# Editing a nanobody against an HPt domain-containing protein from Chitinophaga

Target, the Chitinophaga HPt domain-containing protein (possibly a single domain of it): MNQDPVFEFSEYFDNTFLLELYQNDIDYALDIFEITLSHYPTVLAELQVSVLENNWEEAILFAHRLKSGIRGLGFTQQANKLGHLHKLITIENAKDTPVINKLCHEIQFSLLSAIPIVRNEMNRMRLYLGMH

Starting nanobody, numbered sequentially along the chain: EVQLVESGGGLVQPGGSLRLSCTTSTSLSNILIIGWYRQAPGKQRELVASILLKGKTYYADSMKGRFTISRDNARNTVFLEMNNLTTEDTAVYYCNAIVKYPDGSADFYWGQGTQVTVSS

Structure prediction before any mutation:
């Protein structure tokens, strides 16, 4: 077989979005995944702390930062949920704290469960790059 | 790697009490948030209570007043005191911790869980 294999992101990722974003530059995608993974668990923790402490100014900052970070991973559904969370927090009147806390918890559980998935995907990219 | 070991689960009668423990393999001073989640059969895992590094506690609304989270830094242990238990509290209870490392990275860890069964 003389055809080079094409890298496909696993089913946990928005493969169509990632292929458009990175255009098969897997070296660059790996760099972005490494940078993102080094920060997003910390930003997620800071978001959770901010929400639990009702520190809405920090919660807004961390929700926006986290959304921007995970979009580069192809976590489209989670980025949309963070956008919704951000909108709920920015309401100027009395906050719906139970709804905010519940949504924050759902996002946290999903992104926590994703950490080993991101690590595995990075390993898949490394193996792909080592073959070439 | 940080290990979390839960203990203290078991069978209790309605109205009874249990105290769960989560012992960590790292100092609690390295943990930004540690807390308890539970998962009943057929349900999604849900937050029960959390305690932050500075000691602030948070409880899900349905647990408020019946459950108390606390920690013992000297023993690297976090406790969940559960009082006035009902059959609705039957679940596997998991400890979860967010650990920050000196290089600025953070990781999340789960224990293997401890079963709590409330039955007459």
């Amino acid at each position: 077989m003389n055809q080079d294999p094409v890298f496909e992101f696993s089913e946990y990722f928005d493969n169509t979005f990632l292929l458009e974003l990175y255009q098969n530059d897997i070296d660059y995608a790996l760099d972005i995944f490494e940078i993102t993974l080094s920060h997003y668990p910390t930003v997620l923790a800071e978001l959770q702390v901010s929400v639990l402490e009702n520190n809405w100014e920090e919660a807004i900052l961390f929700a926006h930062r986290l959304k921007s970070g995970i979009r580069g991973l192809g976590f489209t559904q989670q980025a949309n949920k963070l956008g919704h969370l951000h909108k709920l927090i920015t309401i100027e009147n009395a906050k719906d704290t139970p709804v905010i806390n519940k949504l924050c918890h759902e996002i946290q559980f999903s992104l926590l469960s994703a950490i080993p998935i991101v690590r595995n995907e990075m390993n898949r990219m490394r193996l792909y790059l080592g073959m070439h | 790697e940080v290990q979390l070991v839960e203990s203290g689960g078991g069978l209790v009668q309605p109205g009874g009490s249990l105290r769960l423990s989560c012992t960590t393999s790292t100092s609690l001073s390295n943990i930004l948030i540690i807390g308890w989640y539970r998962q009943a059969p057929g349900k999604q895992r849900e937050l029960v209570a959390s305690i932050l590094l500075k000691g602030k506690t948070y409880y899900a609304d349905s647990m408020k007043g019946r459950f108390t989270i606390s920690r013992d830094n000297a023993r690297n242990t976090v406790f969940l005191e559960m009082n006035n238990l009902t059959t609705e509290d039957t679940a596997v209870y998991y400890c979860n911790a967010i650990v920050k490392y000196p290089d600025g990275s953070a990781d999340f860890y789960w224990g293997q869980g401890t079963q709590v069964t409330v039955s007459s």

All structures and binding effects described here come from computation, and none has been measured.

## Lys56 to Asn, Ile98 to Arg, Phe108 to Leu

What happens when the binder takes Lys56 to Asn in CDR2, with Ile98 to Arg and Phe108 to Leu in CDR3?

The predicted effect is negative, so the starting design remains the baseline. Originally, binder Lys56 rests against target Glu53, Ile98 against target Ala45, and Phe108 against target Pro41, Leu112 and Ile115. The mutant cannot be placed reliably on the target. A charged arginine may suit the nonpolar spot poorly, but no edit is isolated.

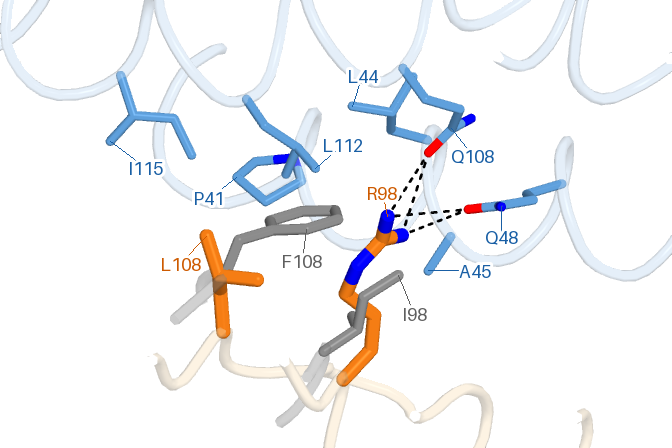
Ile98 to Arg and Phe108 to Leu near target Pro41, Ala45 and Leu112, with old side chains gray, new ones orange and target residues blue. Throughout, dashed lines are the polar contacts of just the one model drawn; the text follows the consensus of the predictions, so the two can differ.

## Ser105 to Thr

Does Ser105 to Thr in the binder's CDR3 make a difference?

The edit is computed to be neutral and is not kept. Serine only grazes target Ser38 and Thr42, and threonine grazes Thr42 alone, so the added methyl group probably has little to press against.

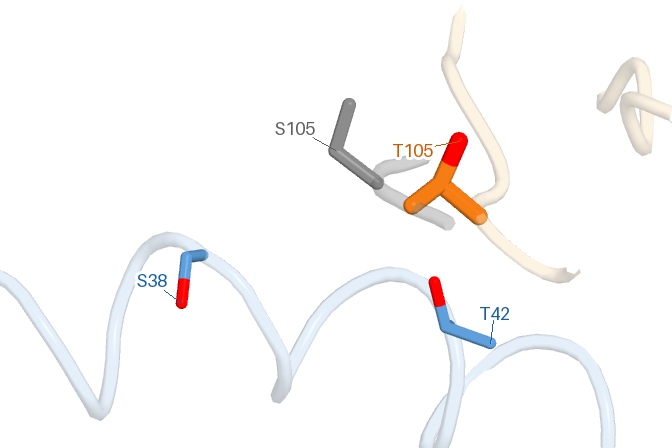
Ser105 to Thr beside target Ser38 and Thr42.

## Ile33 to Leu, Leu52 to Glu, Phe108 to Leu

How does the binder fare with one edit per CDR: Ile33 to Leu, Leu52 to Glu and Phe108 to Leu?

This mutant is computed to be strongly unfavorable and is dropped. In the baseline, binder Ile33 lies on target Gln48 and Val49, Leu52 on target Val49, Leu52 and Glu53, and Phe108 on its nonpolar patch. No dependable complex emerges for the mutant, so repulsion between the new glutamate and target Glu53 is only a possibility.

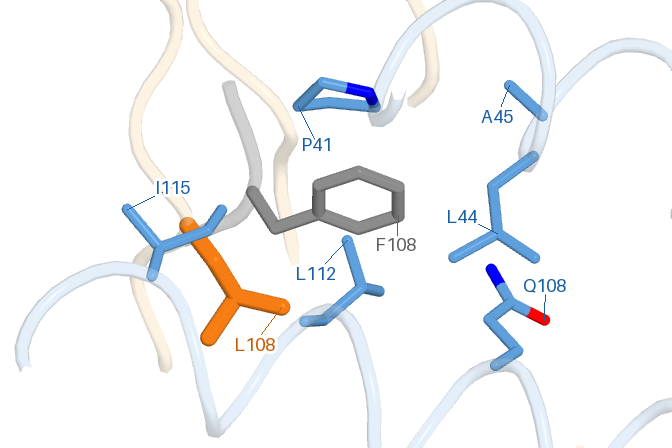
Phe108 to Leu among target Pro41, Leu44, Leu112 and Ile115.

## Ala106 to Asn

What follows from Ala106 to Asn in the binder's CDR3?

The predicted effect is negative, and alanine stays. It sits against target Thr42 and forms a backbone hydrogen bond to it. Asparagine could in principle keep that bond, but the mutant's placement is too uncertain to explain the loss.

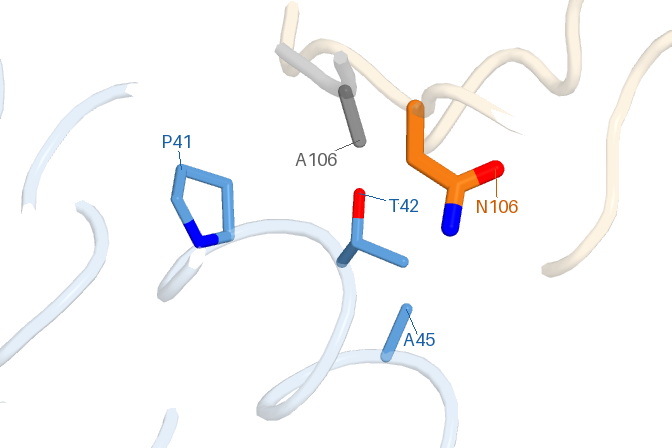
Ala106 to Asn near target Pro41, Thr42 and Ala45.

## Leu52 to Asn, Ala106 to Lys, Phe108 to Tyr

What do Leu52 to Asn, Ala106 to Lys and Phe108 to Tyr do together in the binder?

Their predicted effect is strongly negative, leaving the baseline unchanged. All three add polarity where the old side chains meet the target, at Val49, Thr42 and Leu112 respectively, among other residues. Burying polar groups may be costly, but without a trustworthy model of the complex the cause is unresolved.

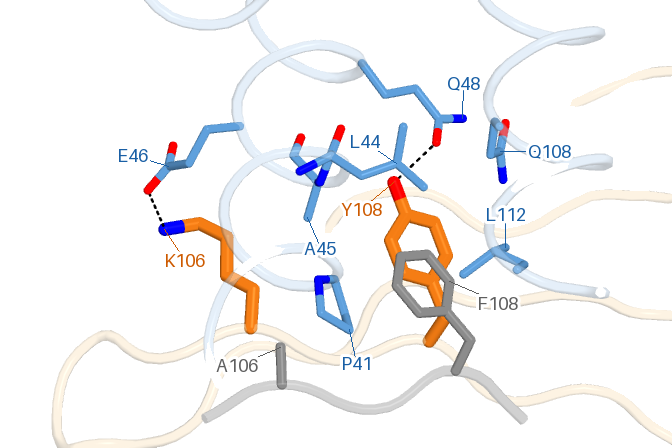
Phe108 to Tyr and Ala106 to Lys near target Pro41, Ala45, Glu46 and Leu112.

## Ile33 to Leu, Leu52 to Thr, Phe108 to Gly

How does the binder respond to Ile33 to Leu, Leu52 to Thr and Phe108 to Gly?

The combination is computed to be about neutral and is not adopted. Binder Leu33 retains only target Gln48, Thr52 retains only target Val49, and Gly108 makes no lasting contact, while binder Leu32 newly reaches target Ala45. The contacts do not explain why losing so much packing costs so little. In this combination at least, the ring at 108 is dispensable.

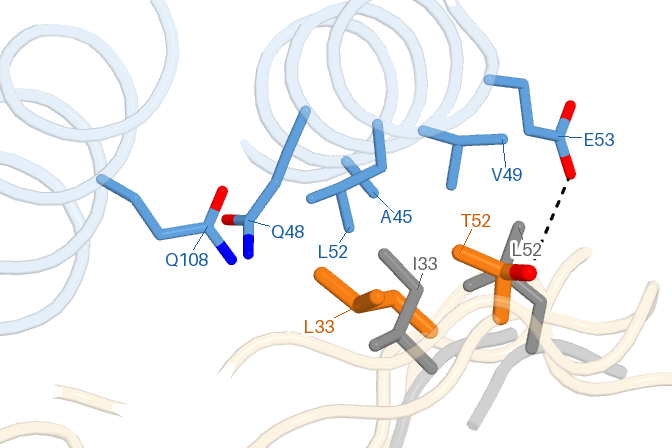
Ile33 to Leu and Leu52 to Thr facing target Gln48, Val49, Leu52 and Glu53.

## Leu52 to Ser, Ala106 to Lys

What comes of pairing Leu52 to Ser in the binder's CDR2 with Ala106 to Lys in CDR3?

The pair is computed to be favorable and becomes the baseline. Binder Ser52 gives up target Val49 but hydrogen bonds to target Glu53. Lys106 keeps the backbone bond to target Thr42, extends along Ala45 and forms a salt bridge with Glu46. Nearby, binder Leu32, Ile33 and Lys54 pick up target Val49, Leu52 and Glu53 respectively, while binder Tyr58 leaves target Leu52. Each edit gives a target carboxylate a polar partner, a plausible source of the gain.

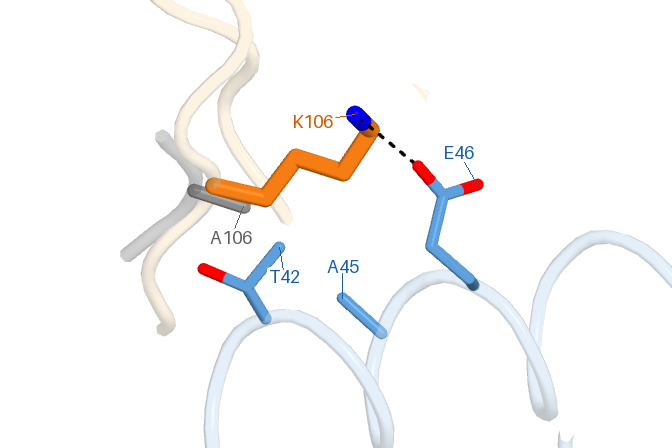
Ala106 to Lys near target Thr42, Ala45 and Glu46, with the old binder laid onto the new pose.

## Phe108 to Glu

What is the effect of Phe108 to Glu alone in the binder's CDR3?

It is computed to be strongly unfavorable, so phenylalanine remains. The baseline ring lies among target Pro41, Leu44, Ala45, Gln108 and Leu112, whereas the mutant finds no convincing binding position. Since glycine is tolerated in an earlier combination, putting a charge on this largely nonpolar patch may matter more than losing the ring.

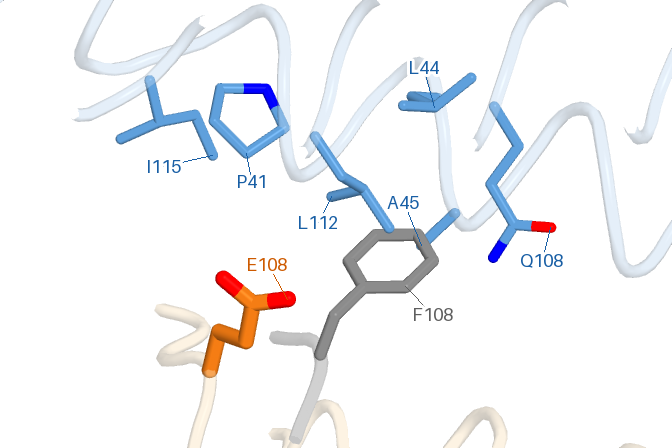
Phe108 to Glu among target Pro41, Leu44, Ala45 and Leu112.

## Tyr101 to Phe

Does Tyr101 to Phe, which removes a hydroxyl from the binder's CDR3, change anything?

The predicted effect is positive, and Phe101 joins the baseline. Neither ring holds a steady contact with the target, so the interface offers no explanation. An influence on the loop's own shape is conceivable.

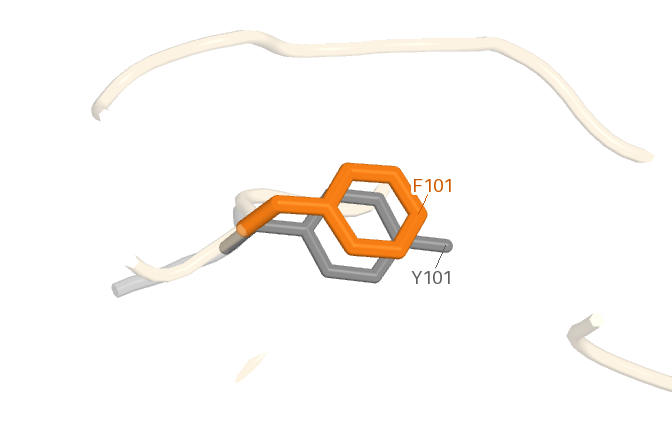
Tyr101 to Phe, with no target residue near enough to draw.

## Lys54 to Arg

How does Lys54 to Arg in the binder's CDR2 compare with the baseline?

The predicted effect is neutral, and lysine is retained. Both side chains lie against target Glu53 and form a salt bridge with it, suggesting that either positive group serves.

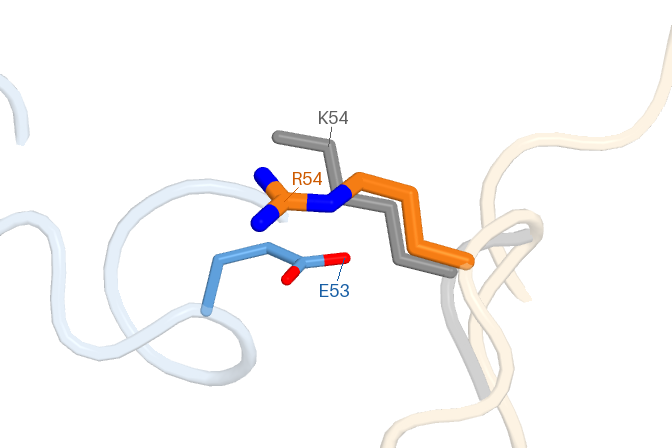
Lys54 to Arg beside target Glu53.

## Ile33 to Phe, Lys56 to Arg, Lys106 to Ala

Where do Ile33 to Phe, Lys56 to Arg and Lys106 to Ala leave the binder?

The mutant is computed to be unfavorable and is set aside. Binder Phe33 trades target Val49 for His105, and Arg56 adds target Glu53 and Asn54 to its contact with Leu52. Binder Ala106 holds on to target Thr42 but loses Ala45 and the Glu46 salt bridge. That loss or the bulkier residue at 33 could contribute, but their effects are not separated.

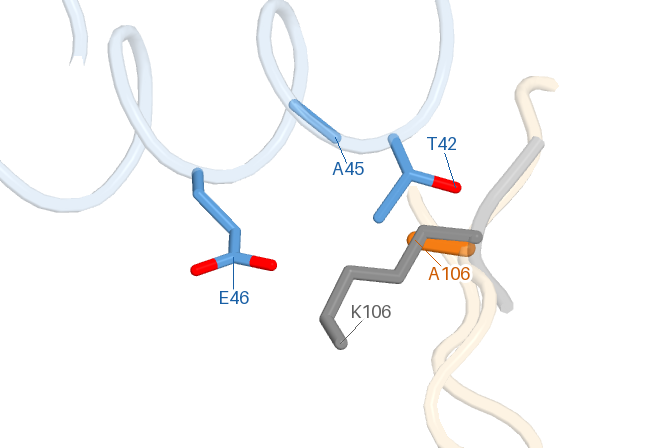
Lys106 to Ala near target Thr42, Ala45 and Glu46.

## Ile33 to Asn, Tyr58 to Thr, Phe108 to Glu

What results when the binder carries Ile33 to Asn, Tyr58 to Thr and Phe108 to Glu?

The predicted effect is strongly negative, and the baseline stands. Before the edits, binder Ile33 covers target Gln48, Val49 and Leu52, and Tyr58 in CDR2 touches target Asn101. Afterward, no reliable arrangement is found. Glu108 is very unfavorable alone and could account for this, so little is learned about the other two edits.

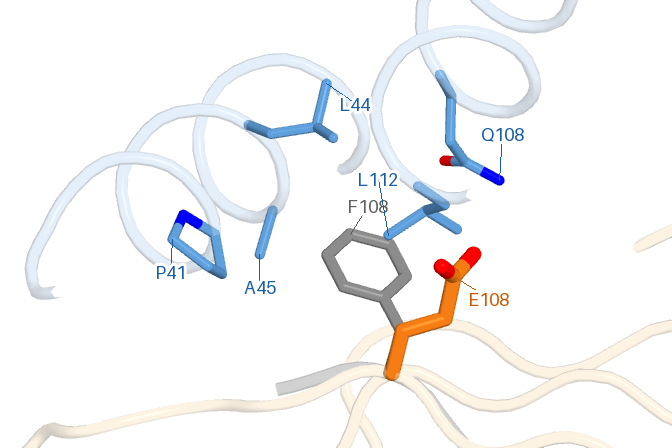
Phe108 to Glu near target Pro41, Leu44 and Leu112, with the mutant laid onto the baseline's pose.

## Ser50 to Asn, Tyr58 to Gly, Phe108 to Met

What about Ser50 to Asn and Tyr58 to Gly in the binder's CDR2, together with Phe108 to Met?

These edits are computed to be strongly unfavorable, and none is kept. In the baseline, binder Ser50 just brushes target Leu52 and His105, while the rings at 58 and 108 meet target Asn101 and the Leu112 patch. Removing both rings may take away too much support, although the mutant's contacts are too uncertain to tell.

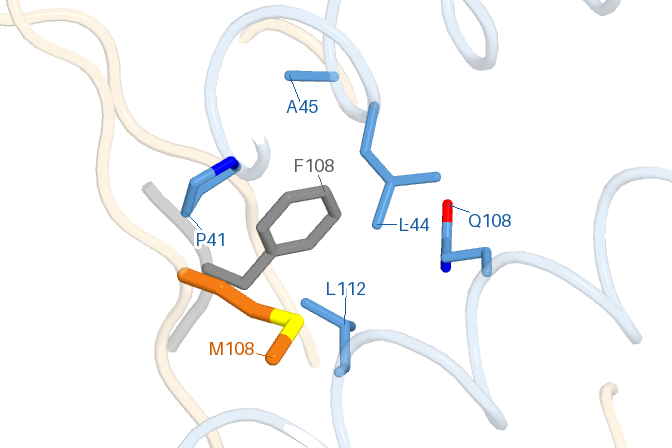
Phe108 to Met near target Pro41, Leu44 and Leu112, with the mutant superimposed on the baseline's pose.

## Tyr58 to Phe, Ser105 to Thr, Lys106 to Ala

How does a binder with Tyr58 to Phe, Ser105 to Thr and Lys106 to Ala perform?

The predicted effect is positive, and all three edits enter the baseline. Where Tyr58 touches only target Asn101, Phe58 also reaches target Pro98 and His105. Binder Thr105 still only skims target Thr42, and Ala106 keeps just the backbone bond to it, giving up the salt bridge to target Glu46. Broader packing by the less polar ring is a likely contributor, though it is not tested alone.

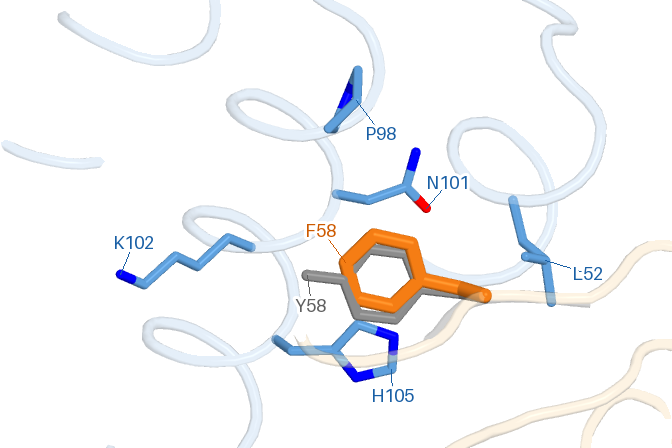
Tyr58 to Phe against target Pro98, Asn101, Lys102 and His105.

## Leu32 to Ile, Thr105 to Val, Phe108 to Tyr

What do Leu32 to Ile in the binder's CDR1 and Thr105 to Val and Phe108 to Tyr in CDR3 add up to?

The set is computed to be unfavorable and is discarded. Binder positions 32 and 105 keep their contact with target Val49 and light touch on Thr42. Tyr108, however, retains only target Leu112, losing Pro41, Leu44, Ala45 and Gln108. Its hydroxyl may fit this patch poorly. A new salt bridge from binder Lys100 to target Glu46 does not rescue the mutant.

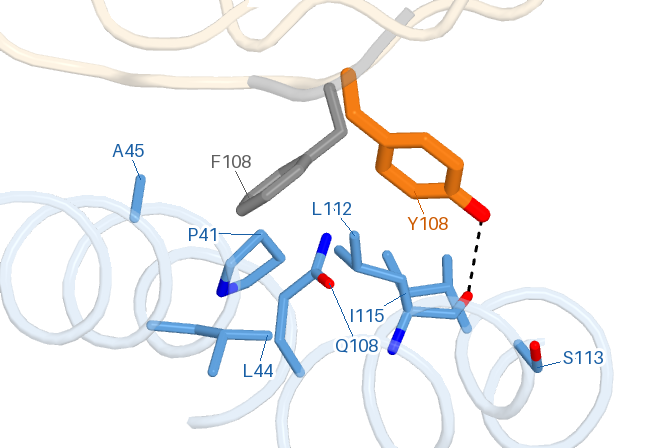
Phe108 to Tyr near target Pro41, Leu44, Gln108 and Leu112.

## Leu53 to Ser, Ile98 to Pro, Ala106 to Lys

What happens with Leu53 to Ser in the binder's CDR2, plus Ile98 to Pro and Ala106 to Lys in CDR3?

The mutant is computed to be favorable and becomes the baseline. Binder position 53 stays at the fringe of target Glu53, and Pro98 keeps target Ala45 but loses Gln48. Lys106 now only grazes target Pro41 and Thr42, without the backbone bond.

The new contacts lie elsewhere. Binder framework residue Tyr37 settles on target Phe109 and Leu112, and binder Ser50 replaces it as the hydrogen bond partner of target His105, while CDR1 loses some packing. The binder may be sitting differently, but no single edit can be credited.

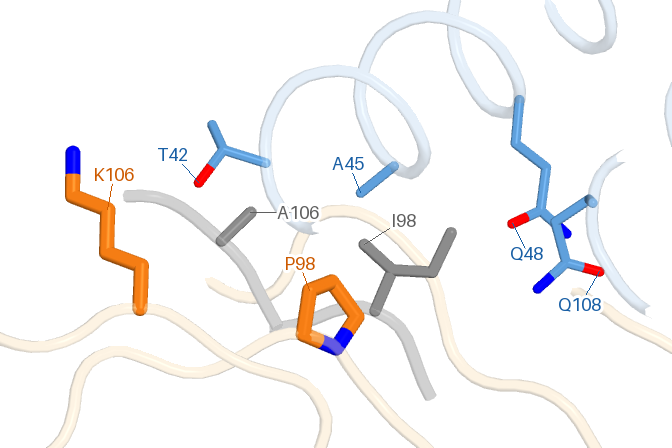
Ile98 to Pro and Ala106 to Lys near target Thr42, Ala45 and Gln48.

## Ile33 to Leu, Lys54 to Arg

Do Ile33 to Leu and Lys54 to Arg alter the binder's standing?

Their predicted effect is negative, so neither is carried forward. Binder Leu33 still meets target Gln48 and Val49, and Arg54 preserves the salt bridge to target Glu53, so the contacts give no reason. Because Arg54 alone is neutral in an earlier baseline, the altered branching at 33 is the likelier cause.

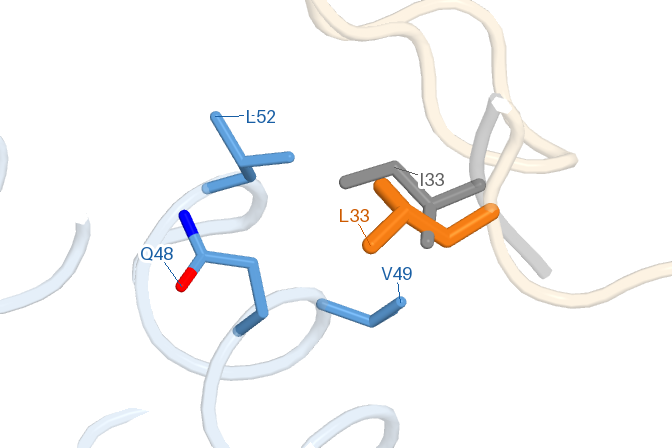
Ile33 to Leu facing target Gln48, Val49 and Leu52.

## Ile33 to Thr, Ser52 to Ala, Lys54 to Arg

How do Ile33 to Thr, Ser52 to Ala and Lys54 to Arg affect the binder?

They are computed to be unfavorable, and the baseline holds. Binder Thr33 adds a hydrogen bond to target Gln48 and a contact with Leu52, and Arg54 keeps its salt bridge. Binder Ala52 touches target Leu52 and Glu53 but lacks serine's hydrogen bond. Elsewhere in the binder, Leu32 and Arg45 gain packing while Tyr37 and Lys56 lose some. The missing serine hydroxyl or the added polarity at 33 may outweigh the gains.

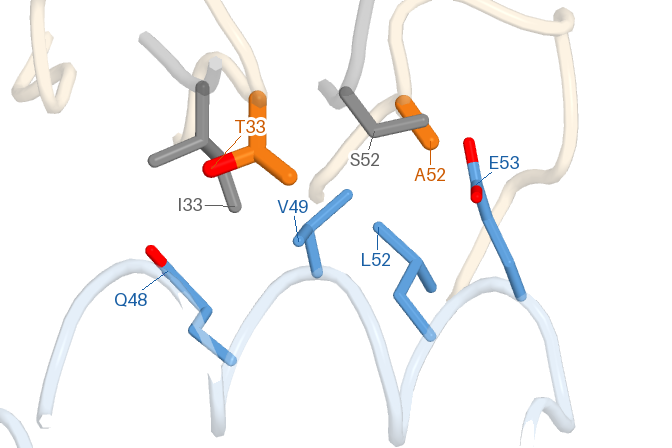
Ile33 to Thr and Ser52 to Ala near target Gln48, Val49, Leu52 and Glu53.

## What the target wants from a binder

The best design overall carries Leu52 to Ser, Leu53 to Ser, Tyr58 to Phe, Ile98 to Pro, Tyr101 to Phe, Ser105 to Thr and Ala106 to Lys. It is computed to be far more favorable than the start, with a confidently modelled interface.

Its sequence: EVQLVESGGGLVQPGGSLRLSCTTSTSLSNILIIGWYRQAPGKQRELVASISSKGKTFYADSMKGRFTISRDNARNTVFLEMNNLTTEDTAVYYCNAPVKFPDGTKDFYWGQGTQVTVSS

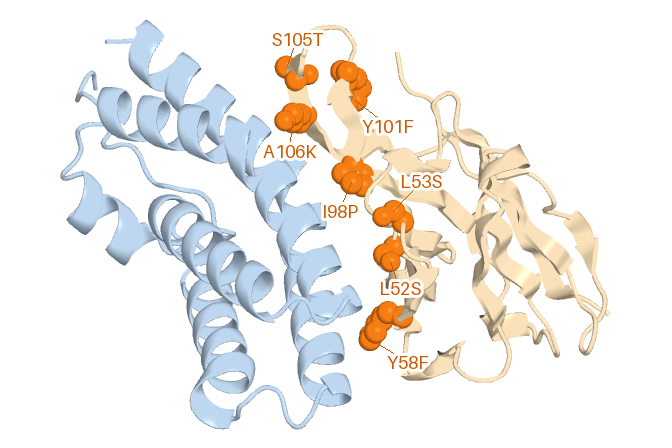
The whole final complex, with the target pale blue, the binder pale orange and side chains that differ from the start as orange spheres.

The predictions favor nonpolar cover for the target's helical patch of Pro41, Leu44, Ala45, Leu112 and Ile115. Binder Phe108 supplies it, helped by Pro98 and the framework's Tyr37 and Trp110. They also favor binder Ile33 against target Gln48 and Val49, and binder Phe58 along target Asn101, Lys102 and His105. Binder Phe101 is preferred to tyrosine despite having no steady contact.

Around this packing, the favored design pairs polar groups. Target Glu53 receives a hydrogen bond from binder Ser52 and a salt bridge from Lys54. Binder Ser50 and Tyr37 hydrogen bond to target His105 and Gln108, and binder Asp61 and Asp107 pair with target Lys102 and Arg119, although most of these positions are never varied. A salt bridge from binder position 106 to target Glu46 appears optional.

The predictions argue most clearly against glutamate at binder position 108 and asparagine at 106, each unfavorable alone. Other replacements of Phe108 or Ile33, glutamate or asparagine at 52, and loss of the ring at 58 never appear in a favorable mutant, but that evidence comes only from combined edits.